The target was the SCP2 sterol-binding domain-containing protein from a Myxococcales bacterium.

Target sequence: MPDASTSFTRDIPERIAKNPARASLIGATFVFRITGEGGGTWTVALKDNAGVVPGEAEDADCTLTMTHDAWREISDHPGRAMHHFTSGVVQVTGNAMLAIKLPAIIG

Starting nanobody, numbered sequentially along the chain: QVQLQESGGGSVQAGGSLRLSCVASGSISGIVLMDWYRQAPGKQRELVAGIDSDGVTAYGDFVKGRFTISRDNAKNTVYLQMDSLKPEDTAVYYCAALVLNRSNELEVYWGHGTQVTVSS

The predicted pose of the binder on its target:
Amino acid sequence: MPDASTSFTRDIPERIAKNPARASLIGATFVFRITGEGGGTWTVALKDNAGVVPGEAEDADCTLTMTHDAWREISDHPGRAMHHFTSGVVQVTGNAMLAIKLPAIIG
Amino acid sequence: QVQLQESGGGSVQAGGSLRLSCVASGSISGIVLMDWYRQAPGKQRELVAGIDSDGVTAYGDFVKGRFTISRDNAKNTVYLQMDSLKPEDTAVYYCAALVLNRSNELEVYWGHGTQVTVSS
């Protein structure tokens, strides 16, 4: 499975590029904080001029925090995405309704 | 606020079956996911099964088709049918609800747990 850097620099941007209108319908900006070895922080904009940049945007609607290992497990088992919120593996601040919609777009 | 009440636990011999129930009450309109977790002594809590508001289910790898989660929306109840039970299934089983509140924040509520004991 790809590491977080590959996911945010290649895979997610490619998914956005395949259907930018669909990505922009979310109308929101997300920060992903991937902790631990091989992690990083990325901003995923799913609105006009959708894309992914490194770093944390100040105006993000939703911030998701998880370990790099958790990121890899979510990629391997996308049907378990919501259970990671229940277990506390993924921590969400801001508008969590937006986080629930993310697997449909970037997963 | 959401309250969860588990029932249906008990003792059974290996190869037997049990059916767990979890009744949700209170401010239940925001529930987006209902899960069963289990925890055996000395082990970490692990996902057994879950069902979301659309009826989509997920299972832990160890289940291997032996357990089935289902929902009765009229009774706000989630069931876990456990067949072909093994001594390794001995644990406390917890119901959990993931709730999206009116401020669009996630909250998690847990039941008190019900003991399942499988003897060889």

All structures and all changes in binding described here were computed predictions, and none was confirmed by measurement.

## Round 1: positions 104 and 108

The substitutions p.Asn104Tyr and p.Val108Pro both lay in the binder's CDR3. Asn104 had hydrogen-bonded to target Asn95, rested against Asn95 and Met97, and formed a backbone-to-backbone hydrogen bond with Ala96. Val108 had touched target Thr86.

Scoring against the target placed the pair far below the parent sequence in predicted binding. No reliable bound structure emerged. A bulky ring at 104 or a proline constraint at 108 could have distorted the loop, but their effects could not be separated.

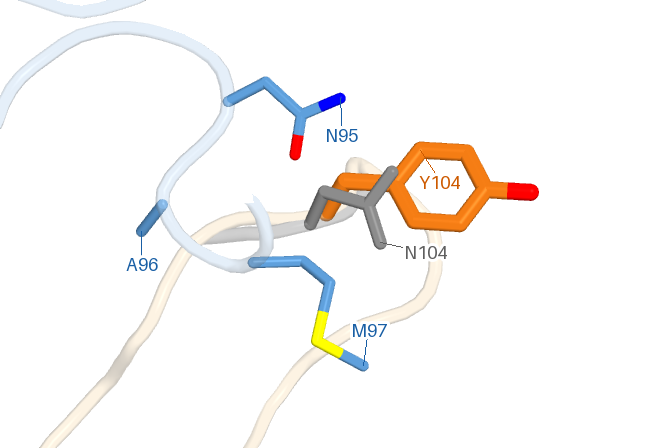
The substitution p.Asn104Tyr, with the old side chain in gray, the new one in orange, and target Asn95, Ala96 and Met97 in blue. Each close-up shows one of several predicted models, with close polar atoms joined by dashes; the text follows the consensus of the predictions, so the two can differ.

## Round 2: position 33

Here p.Leu33Met was examined, at a CDR1 residue that had packed against target Met82 and His83. Predicted binding was greatly diminished by it.

The variant could not be placed on the target with confidence. Methionine is hydrophobic like leucine, but longer and more flexible, which suggested that this site had little tolerance for extra reach.

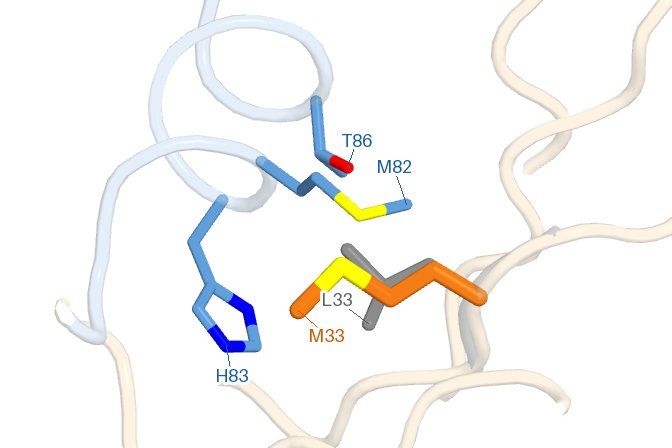
The substitution p.Leu33Met, overlaid on the parent's pose, with target Met82, His83 and Thr86.

## Round 3: positions 58 and 100

This round combined p.Ala58Gly in CDR2 with p.Leu100Asn in CDR3. Ala58 had touched target His83, and Leu100 had lain against target Ala96 and Met97. The pair appeared to impair predicted binding severely.

The complex was too uncertain to reveal new contacts. Either change could have cost nonpolar packing, since glycine removed a methyl group and asparagine put a polar amide where a hydrophobic side chain had been.

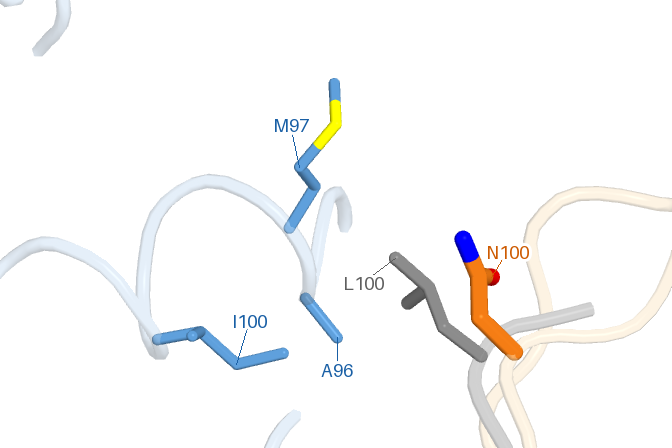
The substitution p.Leu100Asn, overlaid on the parent's pose, with target Ala96, Met97 and Ile100.

## Round 4: position 35

In CDR1, p.Asp35Thr replaced a residue that had hydrogen-bonded to target His83 and Thr86 while also packing against the histidine. By the prediction, it was likely a major setback.

No dependable binding arrangement was found. A carboxylate can accept hydrogen bonds through both oxygens, and threonine's shorter, neutral side chain probably could not bridge the same partners.

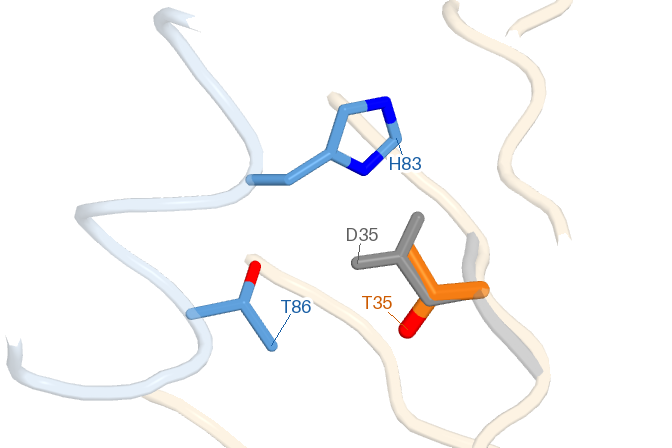
The substitution p.Asp35Thr, overlaid on the parent's pose, with target His83 and Thr86.

## Round 5: positions 50 and 104

The next variant carried p.Gly50His and p.Asn104Asp. Gly50 in CDR2 had only grazed target His83, whereas Asn104 had engaged the target from Asn95 to Met97. The model suggested that the pair left affinity much lower than before.

The binder's position became uncertain. Histidine may have crowded the space beside target His83, or aspartate may have brought an unwelcome charge to a site suited to a neutral amide.

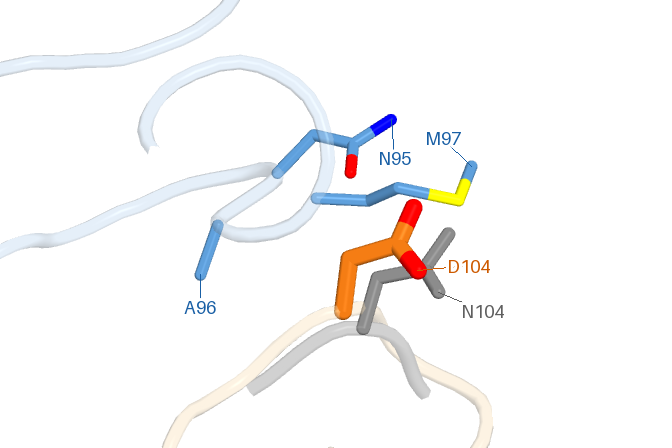
The substitution p.Asn104Asp, overlaid on the parent's pose, with target Asn95, Ala96 and Met97.

## Round 6: positions 33 and 106

Two binder leucines were exchanged through p.Leu33Ile and p.Leu106Phe. Leu33 had contacted target Met82 and His83, and Leu106 in CDR3 had contacted target Phe85 and Ala96. Predicted binding placed the variant about level with the parent sequence, which was retained.

Ile33 kept the same neighbours. Phe106 kept its predecessor's and also reached target Val92 and Ile100, while binder Trp110 lost contact with target Thr86. The changes might each have been neutral, or might have cancelled out.

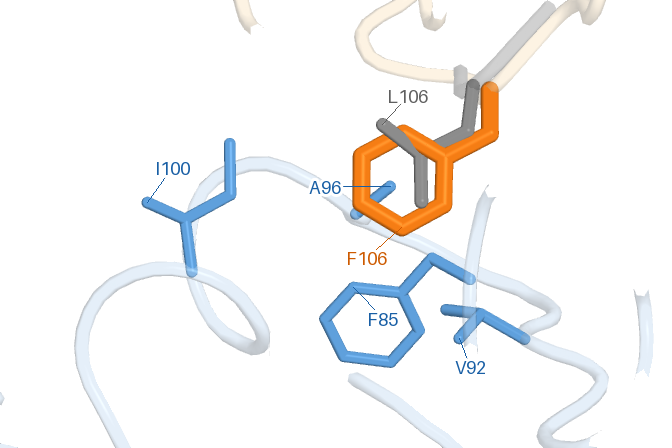
The substitution p.Leu106Phe with target Phe85, Val92, Ala96 and Ile100.

## Round 7: position 100

Here p.Leu100Tyr was examined, replacing the CDR3 leucine that had rested on target Ala96 and Met97. Computed binding was sharply diminished.

There was no trustworthy complex to inspect. Tyrosine is larger and more rigid than leucine and carries a polar hydroxyl. Together with the earlier asparagine variant, the result suggested that this patch preferred a moderately sized aliphatic group.

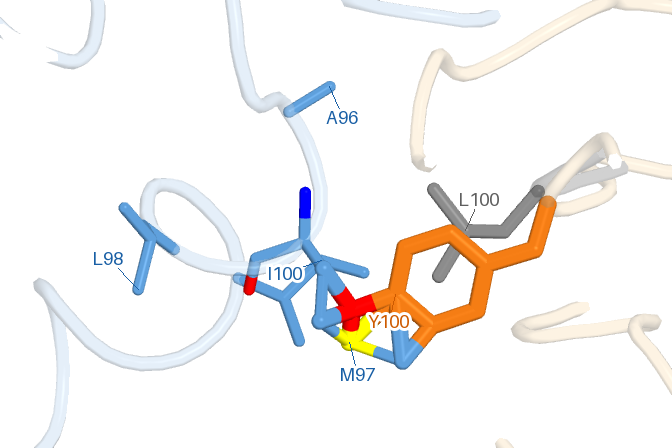
The substitution p.Leu100Tyr with the target's Ala96, Met97, Leu98 and Ile100.

## Round 8: positions 35 and 106

This round paired p.Asp35Glu with p.Leu106Phe. Asp35 had bridged target His83 and Thr86, and Leu106 had lain against target Phe85 and Ala96. The combination appeared to impair predicted binding.

Neither new side chain could be positioned reliably against the target. Because Phe106 had been tolerated in round 6, suspicion fell on glutamate, which preserved the charge but may have carried it too far out for the original hydrogen bonds.

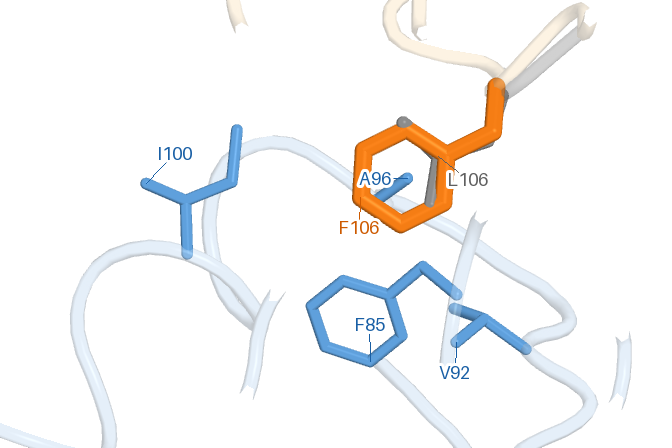
The substitution p.Leu106Phe beside target Phe85, Val92, Ala96 and Ile100.

## Round 9: positions 50 and 104

The substitutions p.Gly50Ala and p.Asn104Ser altered the binder glycine that had brushed target His83 and the asparagine that had bonded to target Asn95 and Ala96. The pair was likely a setback for predicted binding.

The bound geometry remained unresolved. The loss was smaller than with histidine and aspartate, consistent with milder chemical changes. Even so, a methyl group at 50 may have been too much, or serine at 104 too short.

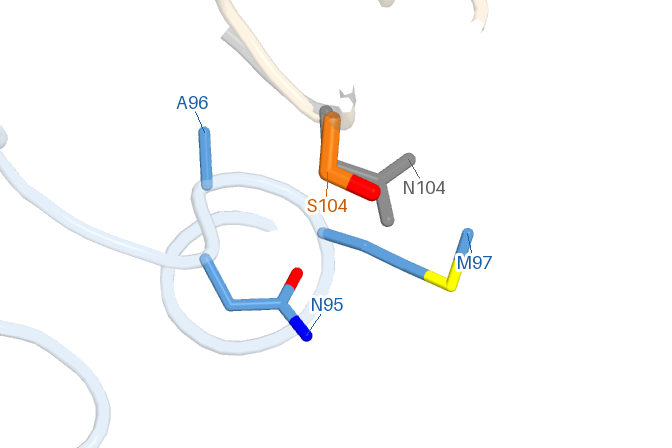
The substitution p.Asn104Ser with target Asn95, Ala96 and Met97.

## Round 10: position 106

On its own, p.Leu106Phe replaced the CDR3 leucine that had touched target Phe85 and Ala96. The model suggested that it left affinity higher than before, and the variant became the parent sequence.

The ring preserved those contacts and extended to target Val92 and Ile100, probably filling the hydrophobic patch more completely. This implied that Ile33 had offset the benefit in round 6, and that Glu35 had outweighed it in round 8.

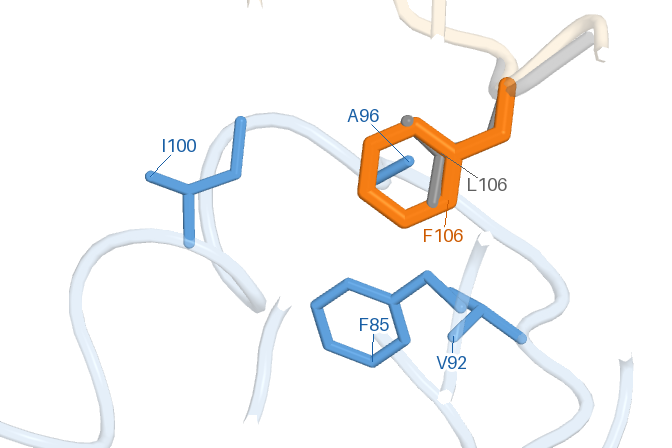
The substitution p.Leu106Phe among target Phe85, Val92, Ala96 and Ile100.

## Round 11: positions 33 and 105

The parent sequence next received p.Leu33Ala and p.Glu105Lys. Leu33 had packed against target Met82 and His83, while Glu105 in CDR3 had scarcely reached target Ala96. Scoring placed the pair above the parent sequence in predicted binding, and both substitutions were carried forward.

Lys105 hydrogen-bonded to the backbone of target Gly94, and Ala33 only skimmed Met82 and His83. Binder Leu98 gained packing against target Met82 and Thr86, whereas binder Val32 and Ala58 lost their respective contacts with Met82 and His83. The gain could have come from lysine's ability to donate a hydrogen bond, from resettling around the smaller alanine, or from both.

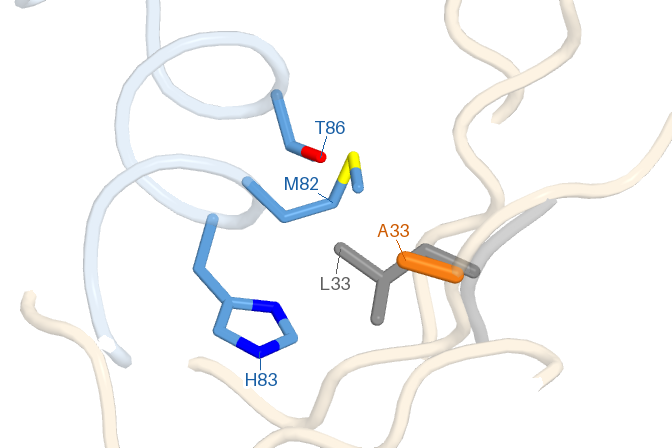
The substitution p.Leu33Ala with target Met82, His83 and Thr86.

## Round 12: position 99

Here p.Val99Lys was examined, at a CDR3 residue with no persistent target contact. Predicted binding was essentially unaffected, and the parent sequence stayed as it was.

Lysine also found no steady partner on the target, which probably explained why so large a chemical change mattered so little.

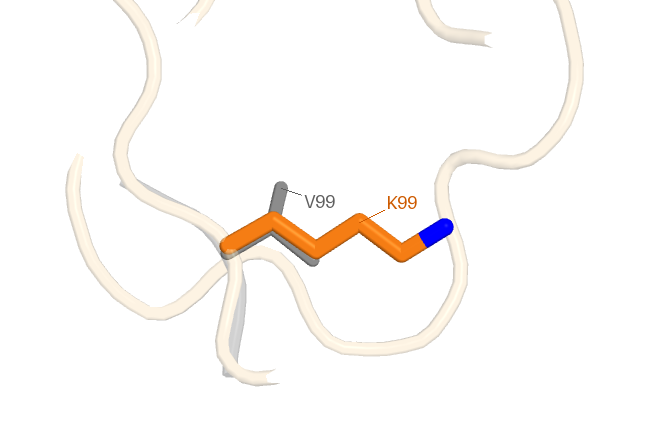
The substitution p.Val99Lys, with no target residue near enough to be drawn.

## Round 13: position 106

The substitution p.Phe106Arg removed the ring that had lain among target Phe85, Val92, Ala96 and Ile100. It appeared to impair predicted binding greatly.

No convincing complex was obtained. Burying a guanidinium group requires stripping away water, and these nonpolar side chains presumably offered little in compensation.

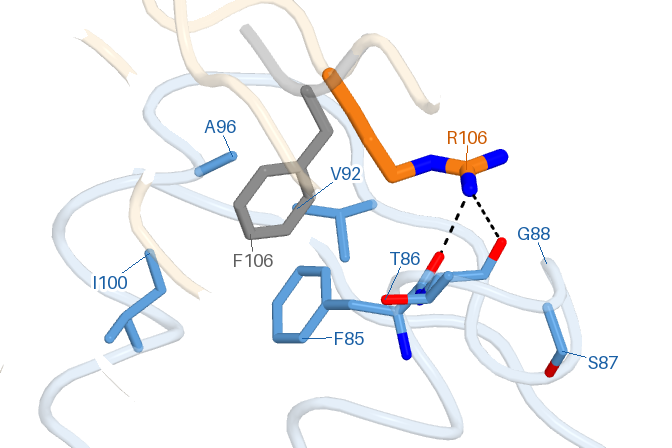
The substitution p.Phe106Arg with target Phe85, Thr86, Ser87, Gly88, Val92, Ala96 and Ile100.

## Round 14: position 59

In CDR2, p.Tyr59Val changed a residue whose backbone had hydrogen-bonded to target Arg80. According to the prediction, it was likely a large setback.

Val59 lacked that bond and made only glancing contact with Arg80. Since the bond had belonged to the main chain, the tyrosine ring may have acted indirectly, by supporting the local structure of the binder.

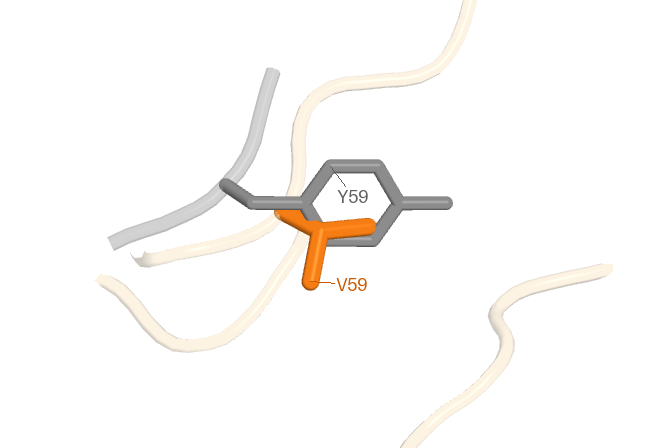
The substitution p.Tyr59Val, with no target residue close enough to be shown.

## Round 15: positions 99 and 108

This round joined p.Val99Lys with p.Val108Ser in CDR3. Val99 had had no steady target partner, and Val108 had rested against target Thr86. The model suggested that affinity was higher than before, and both substitutions entered the parent sequence.

Ser108 still packed against target Thr86 and added a hydrogen bond to its backbone, while Lys99 remained unengaged. Elsewhere, binder Asp61 gained a hydrogen bond to target His77, and binder Leu47 and Trp110 gained packing against Arg80 and Thr86, respectively. Binder Tyr37 lost contact with target Thr86, as did binder Leu98 with Met82. Because Lys99 alone had been neutral, the serine hydroxyl was the likelier source of the gain.

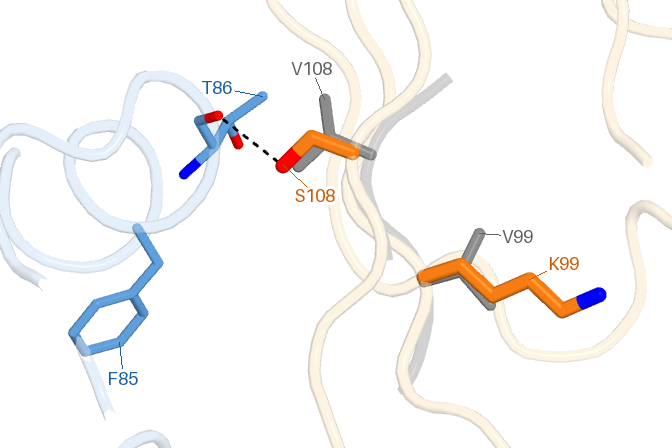
The substitutions p.Val108Ser and p.Val99Lys with target Phe85 and Thr86.

## Round 16: positions 59 and 106

The substitutions p.Tyr59Leu and p.Phe106Met each removed an aromatic ring. Tyr59 had bonded through its backbone to target Arg80, and Phe106 had covered target Phe85, Val92, Ala96 and Ile100. Predicted binding placed the variant far below the parent sequence.

Leu59 kept the backbone bond, Met106 touched the same patch, and binder Asn104 regained a hydrogen bond to target Asn95. The contacts therefore did not explain the loss. The shape or rigidity of either ring may have mattered.

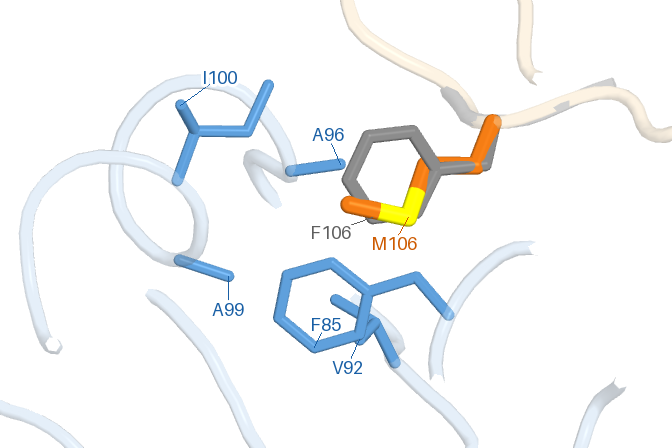
The substitution p.Phe106Met with target Phe85, Val92, Ala96, Ala99 and Ile100.

## Round 17: positions 51 and 58

Here p.Ile51Asn and p.Ala58His were examined, both in CDR2. Ile51 had grazed target His83, and Ala58 by now lay against target Arg80. Predicted binding was strongly diminished, and neither was kept.

Asn51 had no lasting target contact, and His58 only brushed target Gly79. Binder Asp35 lost its hydrogen bonds to target His83 and Thr86, along with its packing against the histidine. Bulk at 58 or polarity at 51 may have shifted this face of the binder enough to break that bridge.

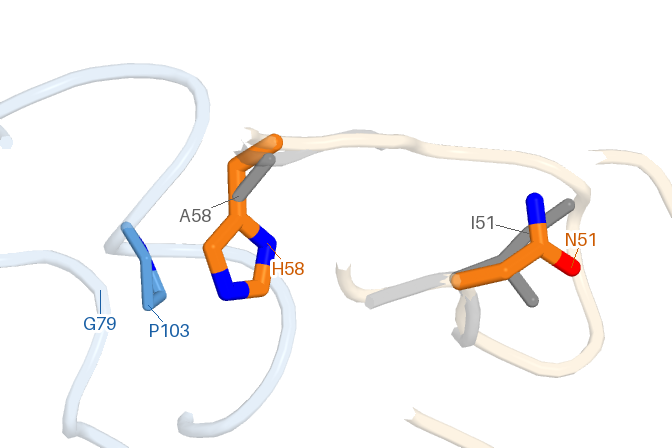
The substitutions p.Ala58His and p.Ile51Asn, with the old binder overlaid on the new pose, beside target Gly79 and Pro103.

## The resulting design

The best design was that of round 15, which carried p.Leu33Ala, p.Val99Lys, p.Glu105Lys, p.Leu106Phe and p.Val108Ser. It was predicted to bind far better than the starting nanobody, and its interface was modelled with confidence.

Final sequence: QVQLQESGGGSVQAGGSLRLSCVASGSISGIVAMDWYRQAPGKQRELVAGIDSDGVTAYGDFVKGRFTISRDNAKNTVYLQMDSLKPEDTAVYYCAALKLNRSNKFESYWGHGTQVTVSS

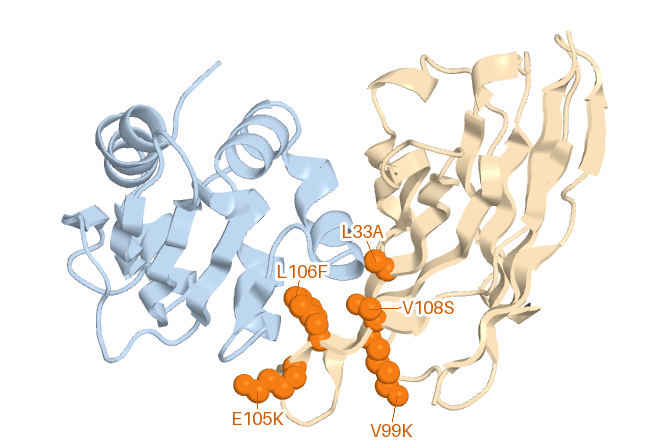
The whole final complex, with the target in pale blue, the binder in pale orange, and side chains that differ from the start as orange spheres.

## What the target favored

Along the target helix from Arg80 to Ser87, the predictions favored precisely placed polar groups. Binder Asp35 bridged His83 and Thr86, Tyr37 and Ser108 bonded to the target backbone, and Asp61 formed a salt bridge with Arg80. The backbone of binder Tyr59 also held that arginine. Positions 37 and 61 were never varied, so their importance rested on contacts alone.

On the neighbouring hydrophobic surface, the predictions favored phenylalanine at binder position 106, the only substitution that gave a gain by itself, and leucine at 100. Asn104 and Lys105 bonded to the target backbone at Ala96 and Gly94, although the benefit of Lys105 could not be separated from that of the small Ala33.

The predictions disfavored threonine and probably glutamate at binder position 35, methionine at 33, valine at 59, tyrosine at 100 and arginine at 106. Replacements of Gly50, Ile51, Ala58 or Asn104, and proline at 108, also fared poorly, but were tested only alongside other substitutions. Overall, the favored binder covered the nonpolar patch with an aromatic ring and added hydrogen bonds to the target backbone, while leaving the bridge between His83 and Thr86 intact.